The binder was designed to cover a broad surface of an Escherichia coli RHS repeat protein, built mostly of β-strands and their connecting loops and lined with aromatic, aliphatic and charged side chains.

Target sequence: RHSPAGRVEKFEYNAAHGQLSRYTAADGAEWQYCYDERGLLSNITDPAGQTWTQQCDERGLPVSLVSPQGEETRLAYTPQGLLSGIFRQDERRLGIEYDHHNRPETLTDVMVGEHHTEYSGHDLP

Starting minibinder, 66 residues: GLAERAMRLMRLIAKKFKGHGSEEVVIGQFLLPAIYRDFRRNTDDPEDIEAVRDLFNELIAELSSQ

In silico complex, binder last:
Amino acid sequence: RHSPAGRVEKFEYNAAHGQLSRYTAADGAEWQYCYDERGLLSNITDPAGQTWTQQCDERGLPVSLVSPQGEETRLAYTPQGLLSGIFRQDERRLGIEYDHHNRPETLTDVMVGEHHTEYSGHDLP
Amino acid sequence: GLAERAMRLMRLIAKKFKGHGSEEVVIGQFLLPAIYRDFRRNTDDPEDIEAVRDLFNELIAELSSQ
């Protein structure tokens, strides 16, 4: 992806799995992505050098994200492995319910209450 | 198939968390690798792996560029 101003994005990949390990935006901002031995993202370092970390469940889905300040965000999933909830300090920030095609049907936001999202009957986004 | 499902979910996650705020962006950045890892445990097809990995890298960069 190119910027008209002559700067370009830079993508660097780890040798083990070909996964993105560093991204440099057109403005020079750098993000770093570190993975554990299973190939799961273990931490992300933002352009200011601050690090987010995570713990995963048995399927490799993140269930706990910890901010650089130590604040924890919990993530919940359906049996199919789809994100169903995001919690902060045990308060739900976001809830997602899915239809039988595993597309989001209901989105619940703590600020505005429950929202219904409707998709066409197609398998495409 | 498994590759198609993984890619649809990754696109959905990236779309839903893009532009919501820095915390939501980071949450999306953690979810995409988890979807990729689940896919990788369940497939051996090199073409599918390449396609899903390429999309994963693209979407991570998209979230990070916001």
């Amino acid at each position: 992806r190119h910027s008209p101003a002559g700067r370009v994005e830079k993508f660097e990949y780890n040798a083990a799995h070909g996964q993105l390990s560093r991204y440099t935006a057109a403005d020079g901002a750098e993000w770093q992505y570190c993975y554990d031995e299973r190939g799961l993202l273990s931490n992300i370092t933002d352009p200011a050098g601050q690090t987010w970390t995570q713990q995963c469940d048995e399927r490799g889905l993140p269930v706990s994200l910890v901010s650089p300040q130590g604040e924890e965000t919990r993530l919940a999933y359906t049996p199919q492995g789809l994100l169903s909830g995001i919690f902060r300090q045990d308060e739900r920030r976001l809830g997602i319910e899915y239809d039988h095609h595993n597309r989001p049907e209901t989105l619940t936001d703590v600020m505005v209450g429950e929202h219904h999202t409707e998709y066409s009957g197609h398998d495409l986004p | 198939g498994l590759a198609e499902r993984a890619m649809r979910l990754m696109r959905l996650i990236a779309k839903k968390f893009k532009g919501h705020g820095s915390e939501e962006v980071v949450i999306g950045q953690f979810l995409l690798p988890a979807i990729y890892r689940d896919f990788r445990r369940n497939t051996d097809d090199p073409e599918d792996i390449e396609a899903v990995r390429d999309l994963f890298n693209e979407l991570i960069a998209e979230l990070s560029s916001q």

All structures were predicted and all binding outcomes inferred from them; nothing was measured. Each variant was made by mutating the incumbent, the best binder up to that point, and was compared with it.

## Variant 1

With His20Arg/Ser22Arg/Gln29Met introduced, the predicted verdict for binding was improvement. The starting binder could not be placed reliably on the target, but this one could. Its loop residue Arg20 formed a salt bridge with target Asp109. In helix 2, Arg22 paired with target Asp46 and lay against target Trp31 and Trp52, while Met29 met target Trp31 and Ile44. The contributions could not be separated, and all three mutations were carried forward.

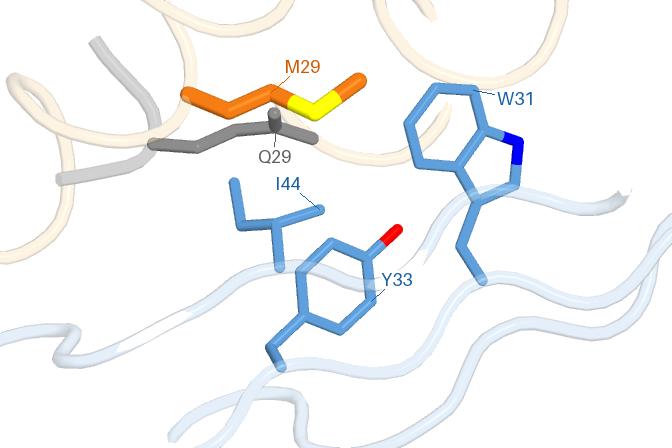
Gln29Met beside target Trp31, Tyr33 and Ile44, with the old side chain in gray, the new one in orange and target residues in blue. Only one of the repeated predictions is pictured each time, with dashes for its possible hydrogen bonds; the text goes by what most predictions agree on, which may be fewer bonds.

## Variant 2

Introducing Arg20Trp/Val26Trp/Phe30Asn gave a steep decline in predicted binding. In the incumbent, Val26 rested on target Trp31 and Trp52, and Phe30 covered a patch including target Leu41, Ile44, Trp52 and Leu65. The variant had no dependable binding mode. Crowding at binder position 26, polarity at 30 or loss of the Arg20 salt bridge could each have contributed.

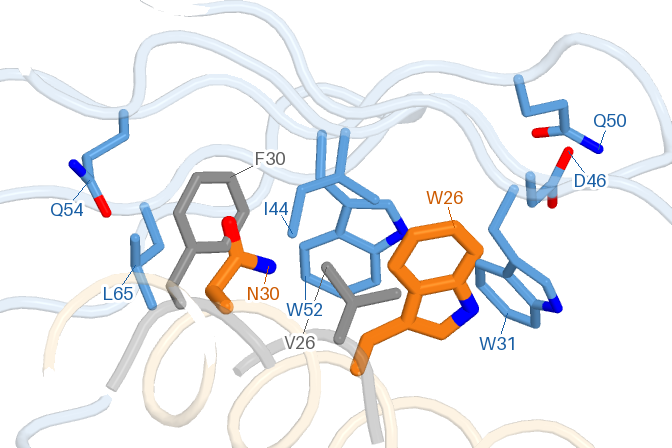
Phe30Asn and Val26Trp among target Trp31, Ile44, Trp52 and Leu65.

## Variant 3

For Lys16Ala/Asn57Asp, the computed call was better, and the variant became the incumbent. In helix 1, Lys16 had leaned on target Asp109; Ala16 instead touched target Leu94 and made a backbone hydrogen bond to target Arg93. In helix 3, Asp57 traded packing on target Tyr13 and Leu20 for a hydrogen bond to Tyr13 and contact with target Phe11. Either end of the interface may have supplied the gain.

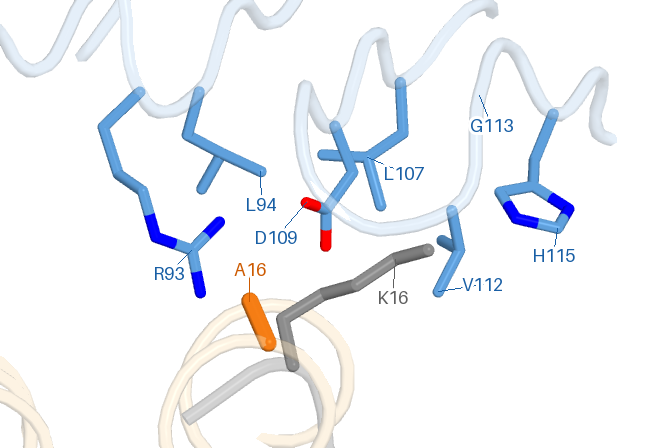
Lys16Ala near target Arg93, Leu94 and Asp109.

## Variant 4

With Arg8Leu/Phe17Gln/Arg53Trp, binding was expected to fall far below the incumbent's. No reliable complex emerged. Binder Arg8 had contacted target Pro104 and Tyr119, binder Phe17 target Ile86, Arg93 and Leu94, and binder Arg53 target Tyr13. Replacing the Phe17 ring with a polar amide was a plausible cause, though not an isolated one.

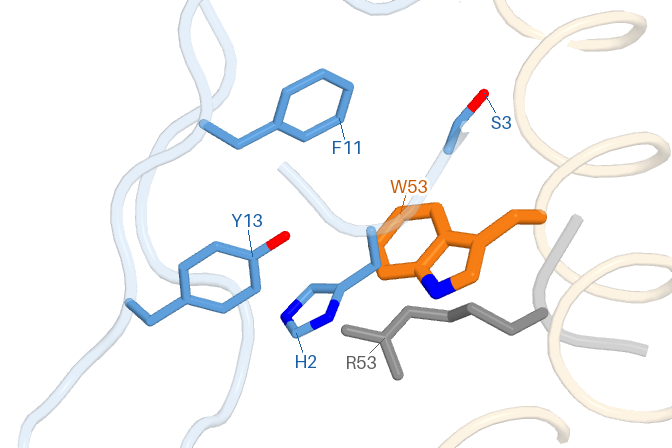
Arg53Trp beside target Phe11 and Tyr13.

## Variant 5

Glu23Asp was predicted to be a setback. Binder Glu23 had touched target Trp52 and formed a salt bridge with target Arg88. Aspartate, one methylene shorter, kept neither interaction yet stayed near the negative charge of target Glu71. In this background, the acid apparently retained a repulsion without the compensating attraction.

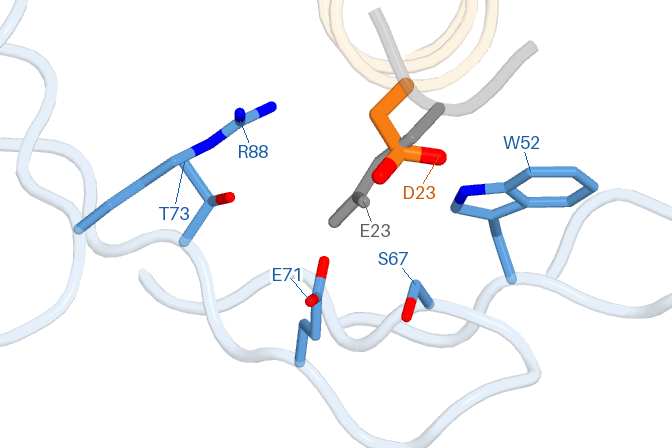
Glu23Asp with target Trp52, Glu71 and Arg88.

## Variant 6

Were Arg20Met/Leu31Glu made, binding would be severely compromised, according to the prediction. The binder's placement became uncertain. In the incumbent, Arg20 lay against target Met111 and Leu31 against target Leu75. Burying a carboxylate at that nonpolar site would be costly, although the loop mutation may have shared the blame.

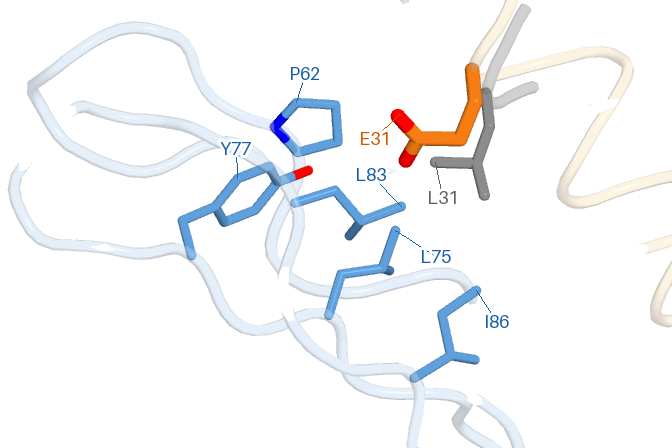
Leu31Glu facing target Leu75, Leu83 and Ile86.

## Variant 7

With Arg5Asn introduced, the computed verdict was impairment. Binder Arg5 had rested on target Leu82, whereas Asn5 met target Arg103. Farther along helix 1, Ala16 and Phe17 lost their contacts with target Arg93, suggesting that the helix had shifted.

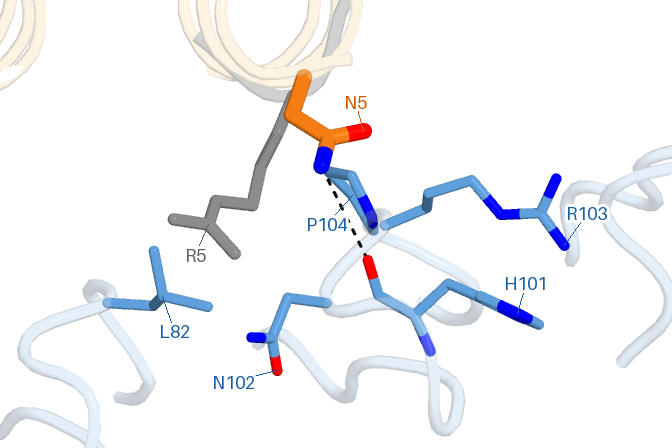
Arg5Asn near target Leu82, Asn102 and Arg103.

## Variant 8

Introducing Leu12Met/Ala16Trp brought a decline in modelled binding. Binder Met12 reached beyond target Pro104 to Ile96 and Leu107. Binder Trp16 met target Leu107, Asp109 and His115, but gave up alanine's contacts with target Arg93 and Leu94. The bulkier pair found new surface, perhaps at the expense of the seating of helix 1.

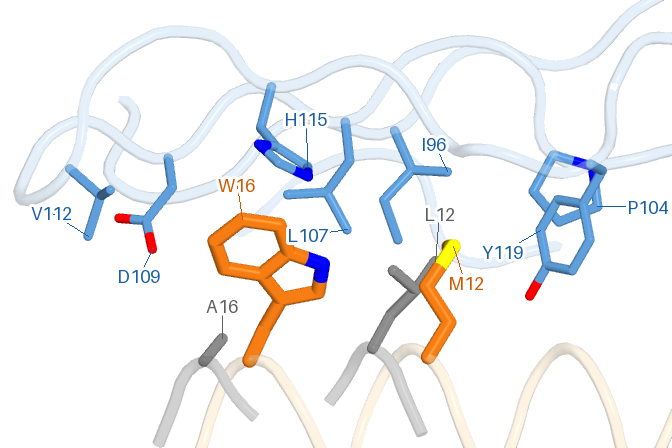
Ala16Trp and Leu12Met with target Ile96, Pro104, Leu107, Asp109 and His115.

## Variant 9

Pro33Leu was predicted to be a large improvement and was carried forward. Proline had touched target Tyr33; leucine kept that contact and extended to target Leu41. Elsewhere in helix 2, Val26 gained target Ile44, Met29 gained target Tyr33 and Leu31 gained target Ile86. Leucine probably filled the hydrophobic site better, and restoring the backbone NH that proline lacks may have regularized the helix.

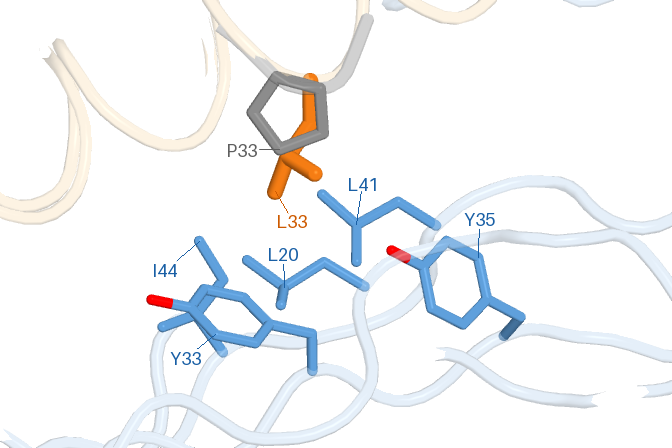
Pro33Leu against target Tyr33, Leu41 and Ile44.

## Variant 10

With Glu23Asp/Ser65Asn, binding was expected to increase, and the pair entered the incumbent. This time binder Asp23 retained the salt bridge to target Arg88 and added a hydrogen bond to target Trp52, while still near target Glu71. Binder Asn65 grazed target Tyr23 and Ala25, where serine had made no lasting contact. The contrast with variant 5 could reflect the Leu33 background, Asn65 or both.

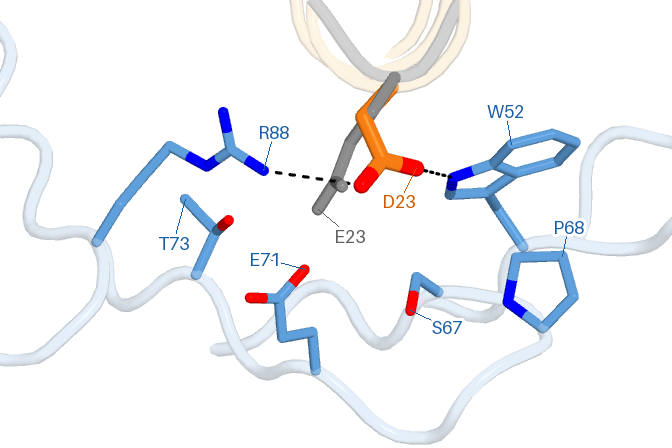
Glu23Asp amid target Trp52, Glu71, Thr73 and Arg88.

## Variant 11

Were Leu31Gln/Arg37His made, modelled binding would be badly compromised. Binder Leu31 had nestled among target Leu75, Leu83 and Ile86, of which glutamine kept only Leu83. Binder His37 lost arginine's contact with target Leu40. As in variant 6, a polar residue at position 31 accompanied a large loss, again alongside another mutation.

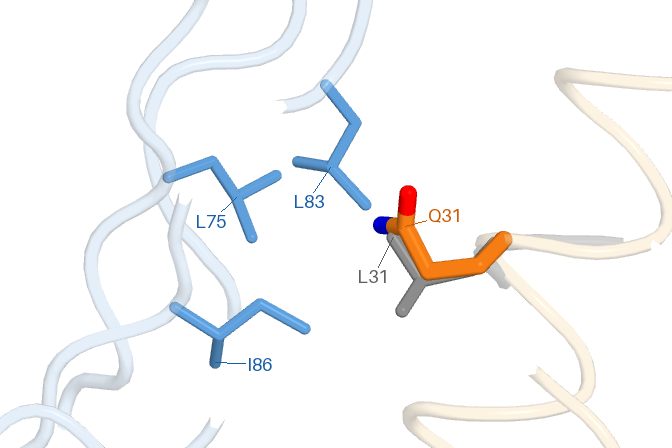
Leu31Gln beside target Leu75, Leu83 and Ile86.

## Variant 12

With Arg5Asn introduced into the newer incumbent, the predicted verdict was essentially no change, and it was not retained. Binder Asn5 again met target Arg103. By now Arg5 only brushed target Leu82 and Asn102, so there was probably less to lose than in variant 7.

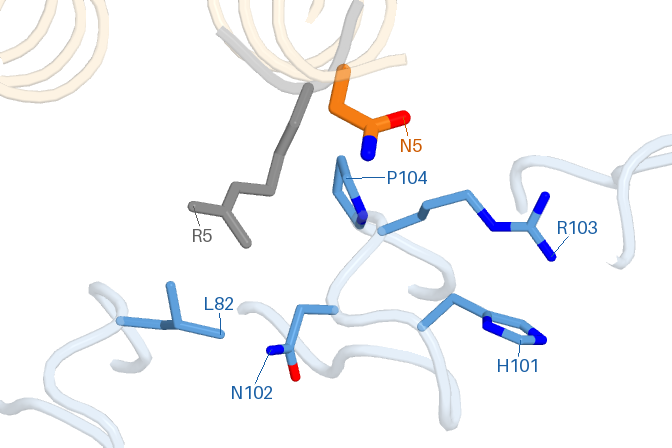
Arg5Asn alongside target Leu82, Asn102 and Arg103.

## Variant 13

Introducing Leu12Phe/Arg20Ala produced a decline in predicted binding. Binder Phe12 added target Ile96 and Leu107 to the existing Pro104 contact, while binder Ala20 no longer reached target Met111. Binder Ala16, Phe17 and Glu24 lost contacts with target Arg93. As in variant 8, extra packing at position 12 apparently failed to offset losses elsewhere.

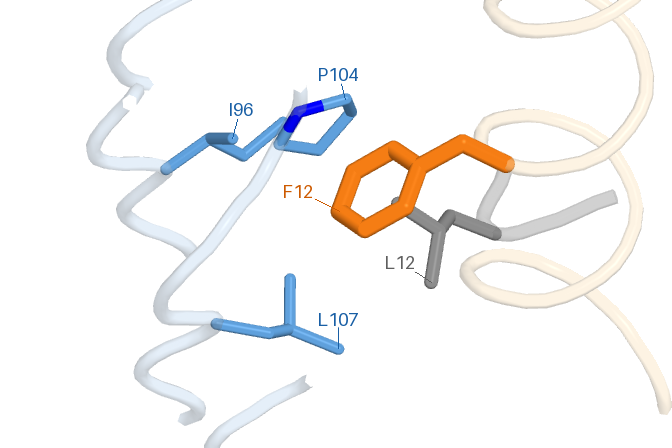
Leu12Phe with target Ile96, Pro104 and Leu107.

## Variant 14

With Gly1Ser/Phe17Met/Gln66Ser, binding was expected to decrease. Neither end of the binder engaged the target consistently, before or after. Binder Met17 merely skimmed target Ile86 and Leu94 and lost the ring's contact with target Arg93, making position 17 the likeliest cause.

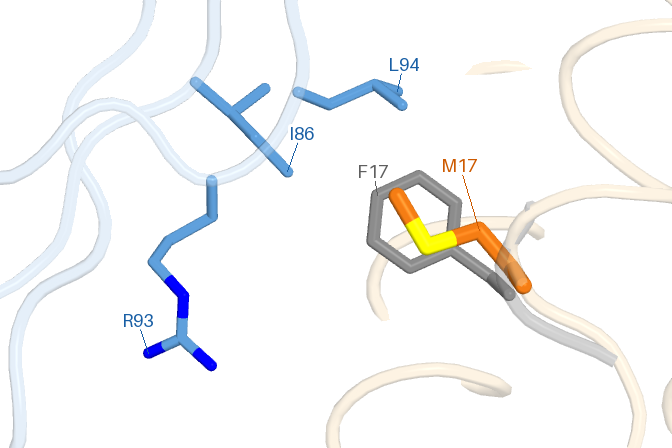
Phe17Met near target Ile86, Arg93 and Leu94.

## Variant 15

Asp38Arg was computed to be a major setback. Binder Asp38 had no persistent target partner. Arginine hydrogen-bonded to the backbone of target Gly81, yet binder Ala16, Phe17 and Glu24 lost contacts with target Arg93. The charge reversal may have disturbed the binder's own fold or its orientation.

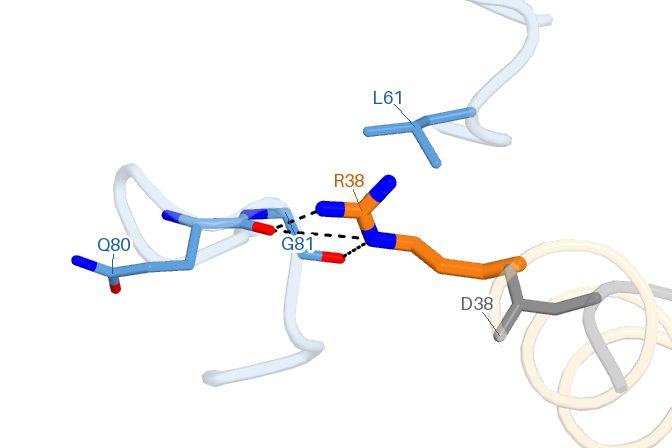
Asp38Arg beside target Leu61, Gln80 and Gly81.

## Variant 16

Were Arg8Leu made, predicted binding would be largely untouched, so the incumbent stood. Binder Arg8 had touched target Thr117, and leucine touched target Pro104 instead. This tolerance suggested that the collapse of variant 4 owed more to its other mutations, although the background differed.

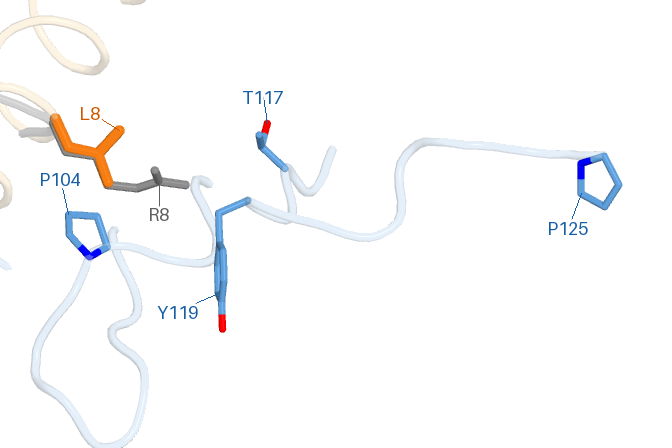
Arg8Leu among target Pro104, Thr117 and Tyr119.

## Variant 17

With Glu4Ala/Val26Ile introduced, the predicted verdict was severe impairment. The contacts did not explain it: binder position 4 stayed off the interface, and Ile26 met target Trp31, Ile44 and Trp52 just as valine had. A tight fit around valine, or a role for Glu4 within the binder, remained conjecture.

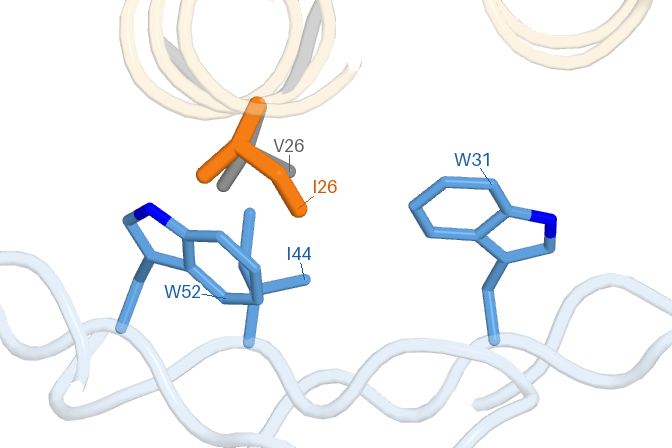
Val26Ile against target Trp31, Ile44 and Trp52.

## Variant 18

Introducing Arg40Leu led to a decline in computed binding. Binder Arg40 had no stable contact with the target, and leucine only grazed target His17 and Gly18, so the interface offered no clear reason.

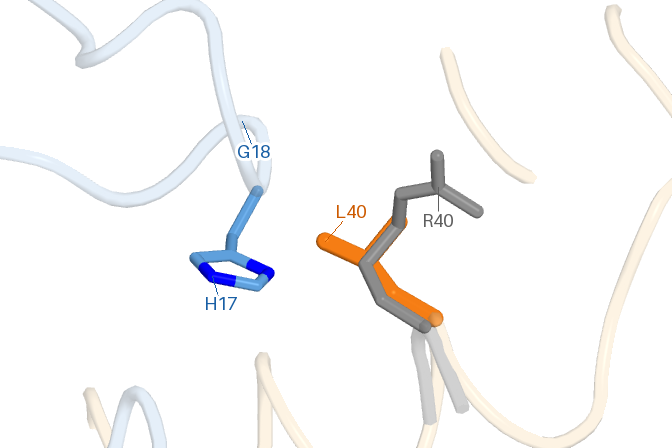
Arg40Leu near target His17 and Gly18.

## Variant 19

Leu9Phe/Ile27Glu was predicted to be a setback. Binder Phe9 kept target Tyr98 and Pro104 and added Leu82. Binder Glu27, like isoleucine, lay on target Leu65 and Thr73, and it formed a hydrogen bond to Thr73 and a salt bridge with target Arg88. However, binder Ala16 and Phe17 lost contact with target Arg93, and the new polar bonds may not have repaid the cost of desolvating glutamate.

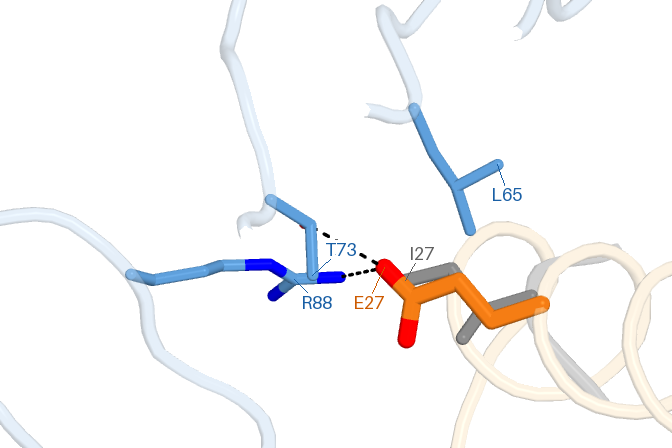
Ile27Glu with target Leu65, Thr73 and Arg88.

## The best design

Variant 10 was the best overall, with a confidently modelled interface and far better predicted binding than the start. It carried Lys16Ala/His20Arg/Ser22Arg/Glu23Asp/Gln29Met/Pro33Leu/Asn57Asp/Ser65Asn.

Final sequence: GLAERAMRLMRLIAKAFKGRGRDEVVIGMFLLLAIYRDFRRNTDDPEDIEAVRDLFDELIAELSNQ

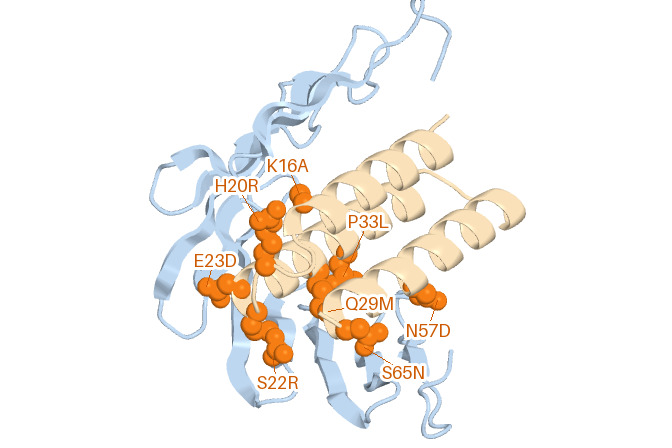
The whole final complex, with the target in pale blue, the binder in pale orange and side chains that differ from the start as orange spheres.

## What the target wants

The predictions favored a hydrophobic face on binder helix 2. Its Val26, Met29, Phe30 and Leu33 covered target Trp31, Tyr33, Leu41, Ile44 and Trp52, while its Ile27 and Leu31 extended to target Leu65, Leu75, Leu83 and Ile86. Leucine in place of proline at position 33 was the only gain traced to a single mutation. Complementary charges bordered this core: binder Arg22 against target Asp46, and binder Asp23 and Glu24 against target Arg88.

On one flank, the favored designs set a small Ala16 and an aromatic Phe17 against target Arg93 and Leu94; many poorer variants lost these Arg93 contacts. On the other, binder Asp57 hydrogen-bonded to target Tyr13, and the unmutated, hydrophobic Phe56 and Ile60 rested on target Leu20.

The predictions disfavored designs with polar residues at binder positions 17, 27, 30 or 31, or added bulk at 12, 16 or 26, though all that evidence came from combined mutations. They also argued against Asp38Arg and Arg40Leu, each unfavorable on its own even though the original residue made no steady contact with the target.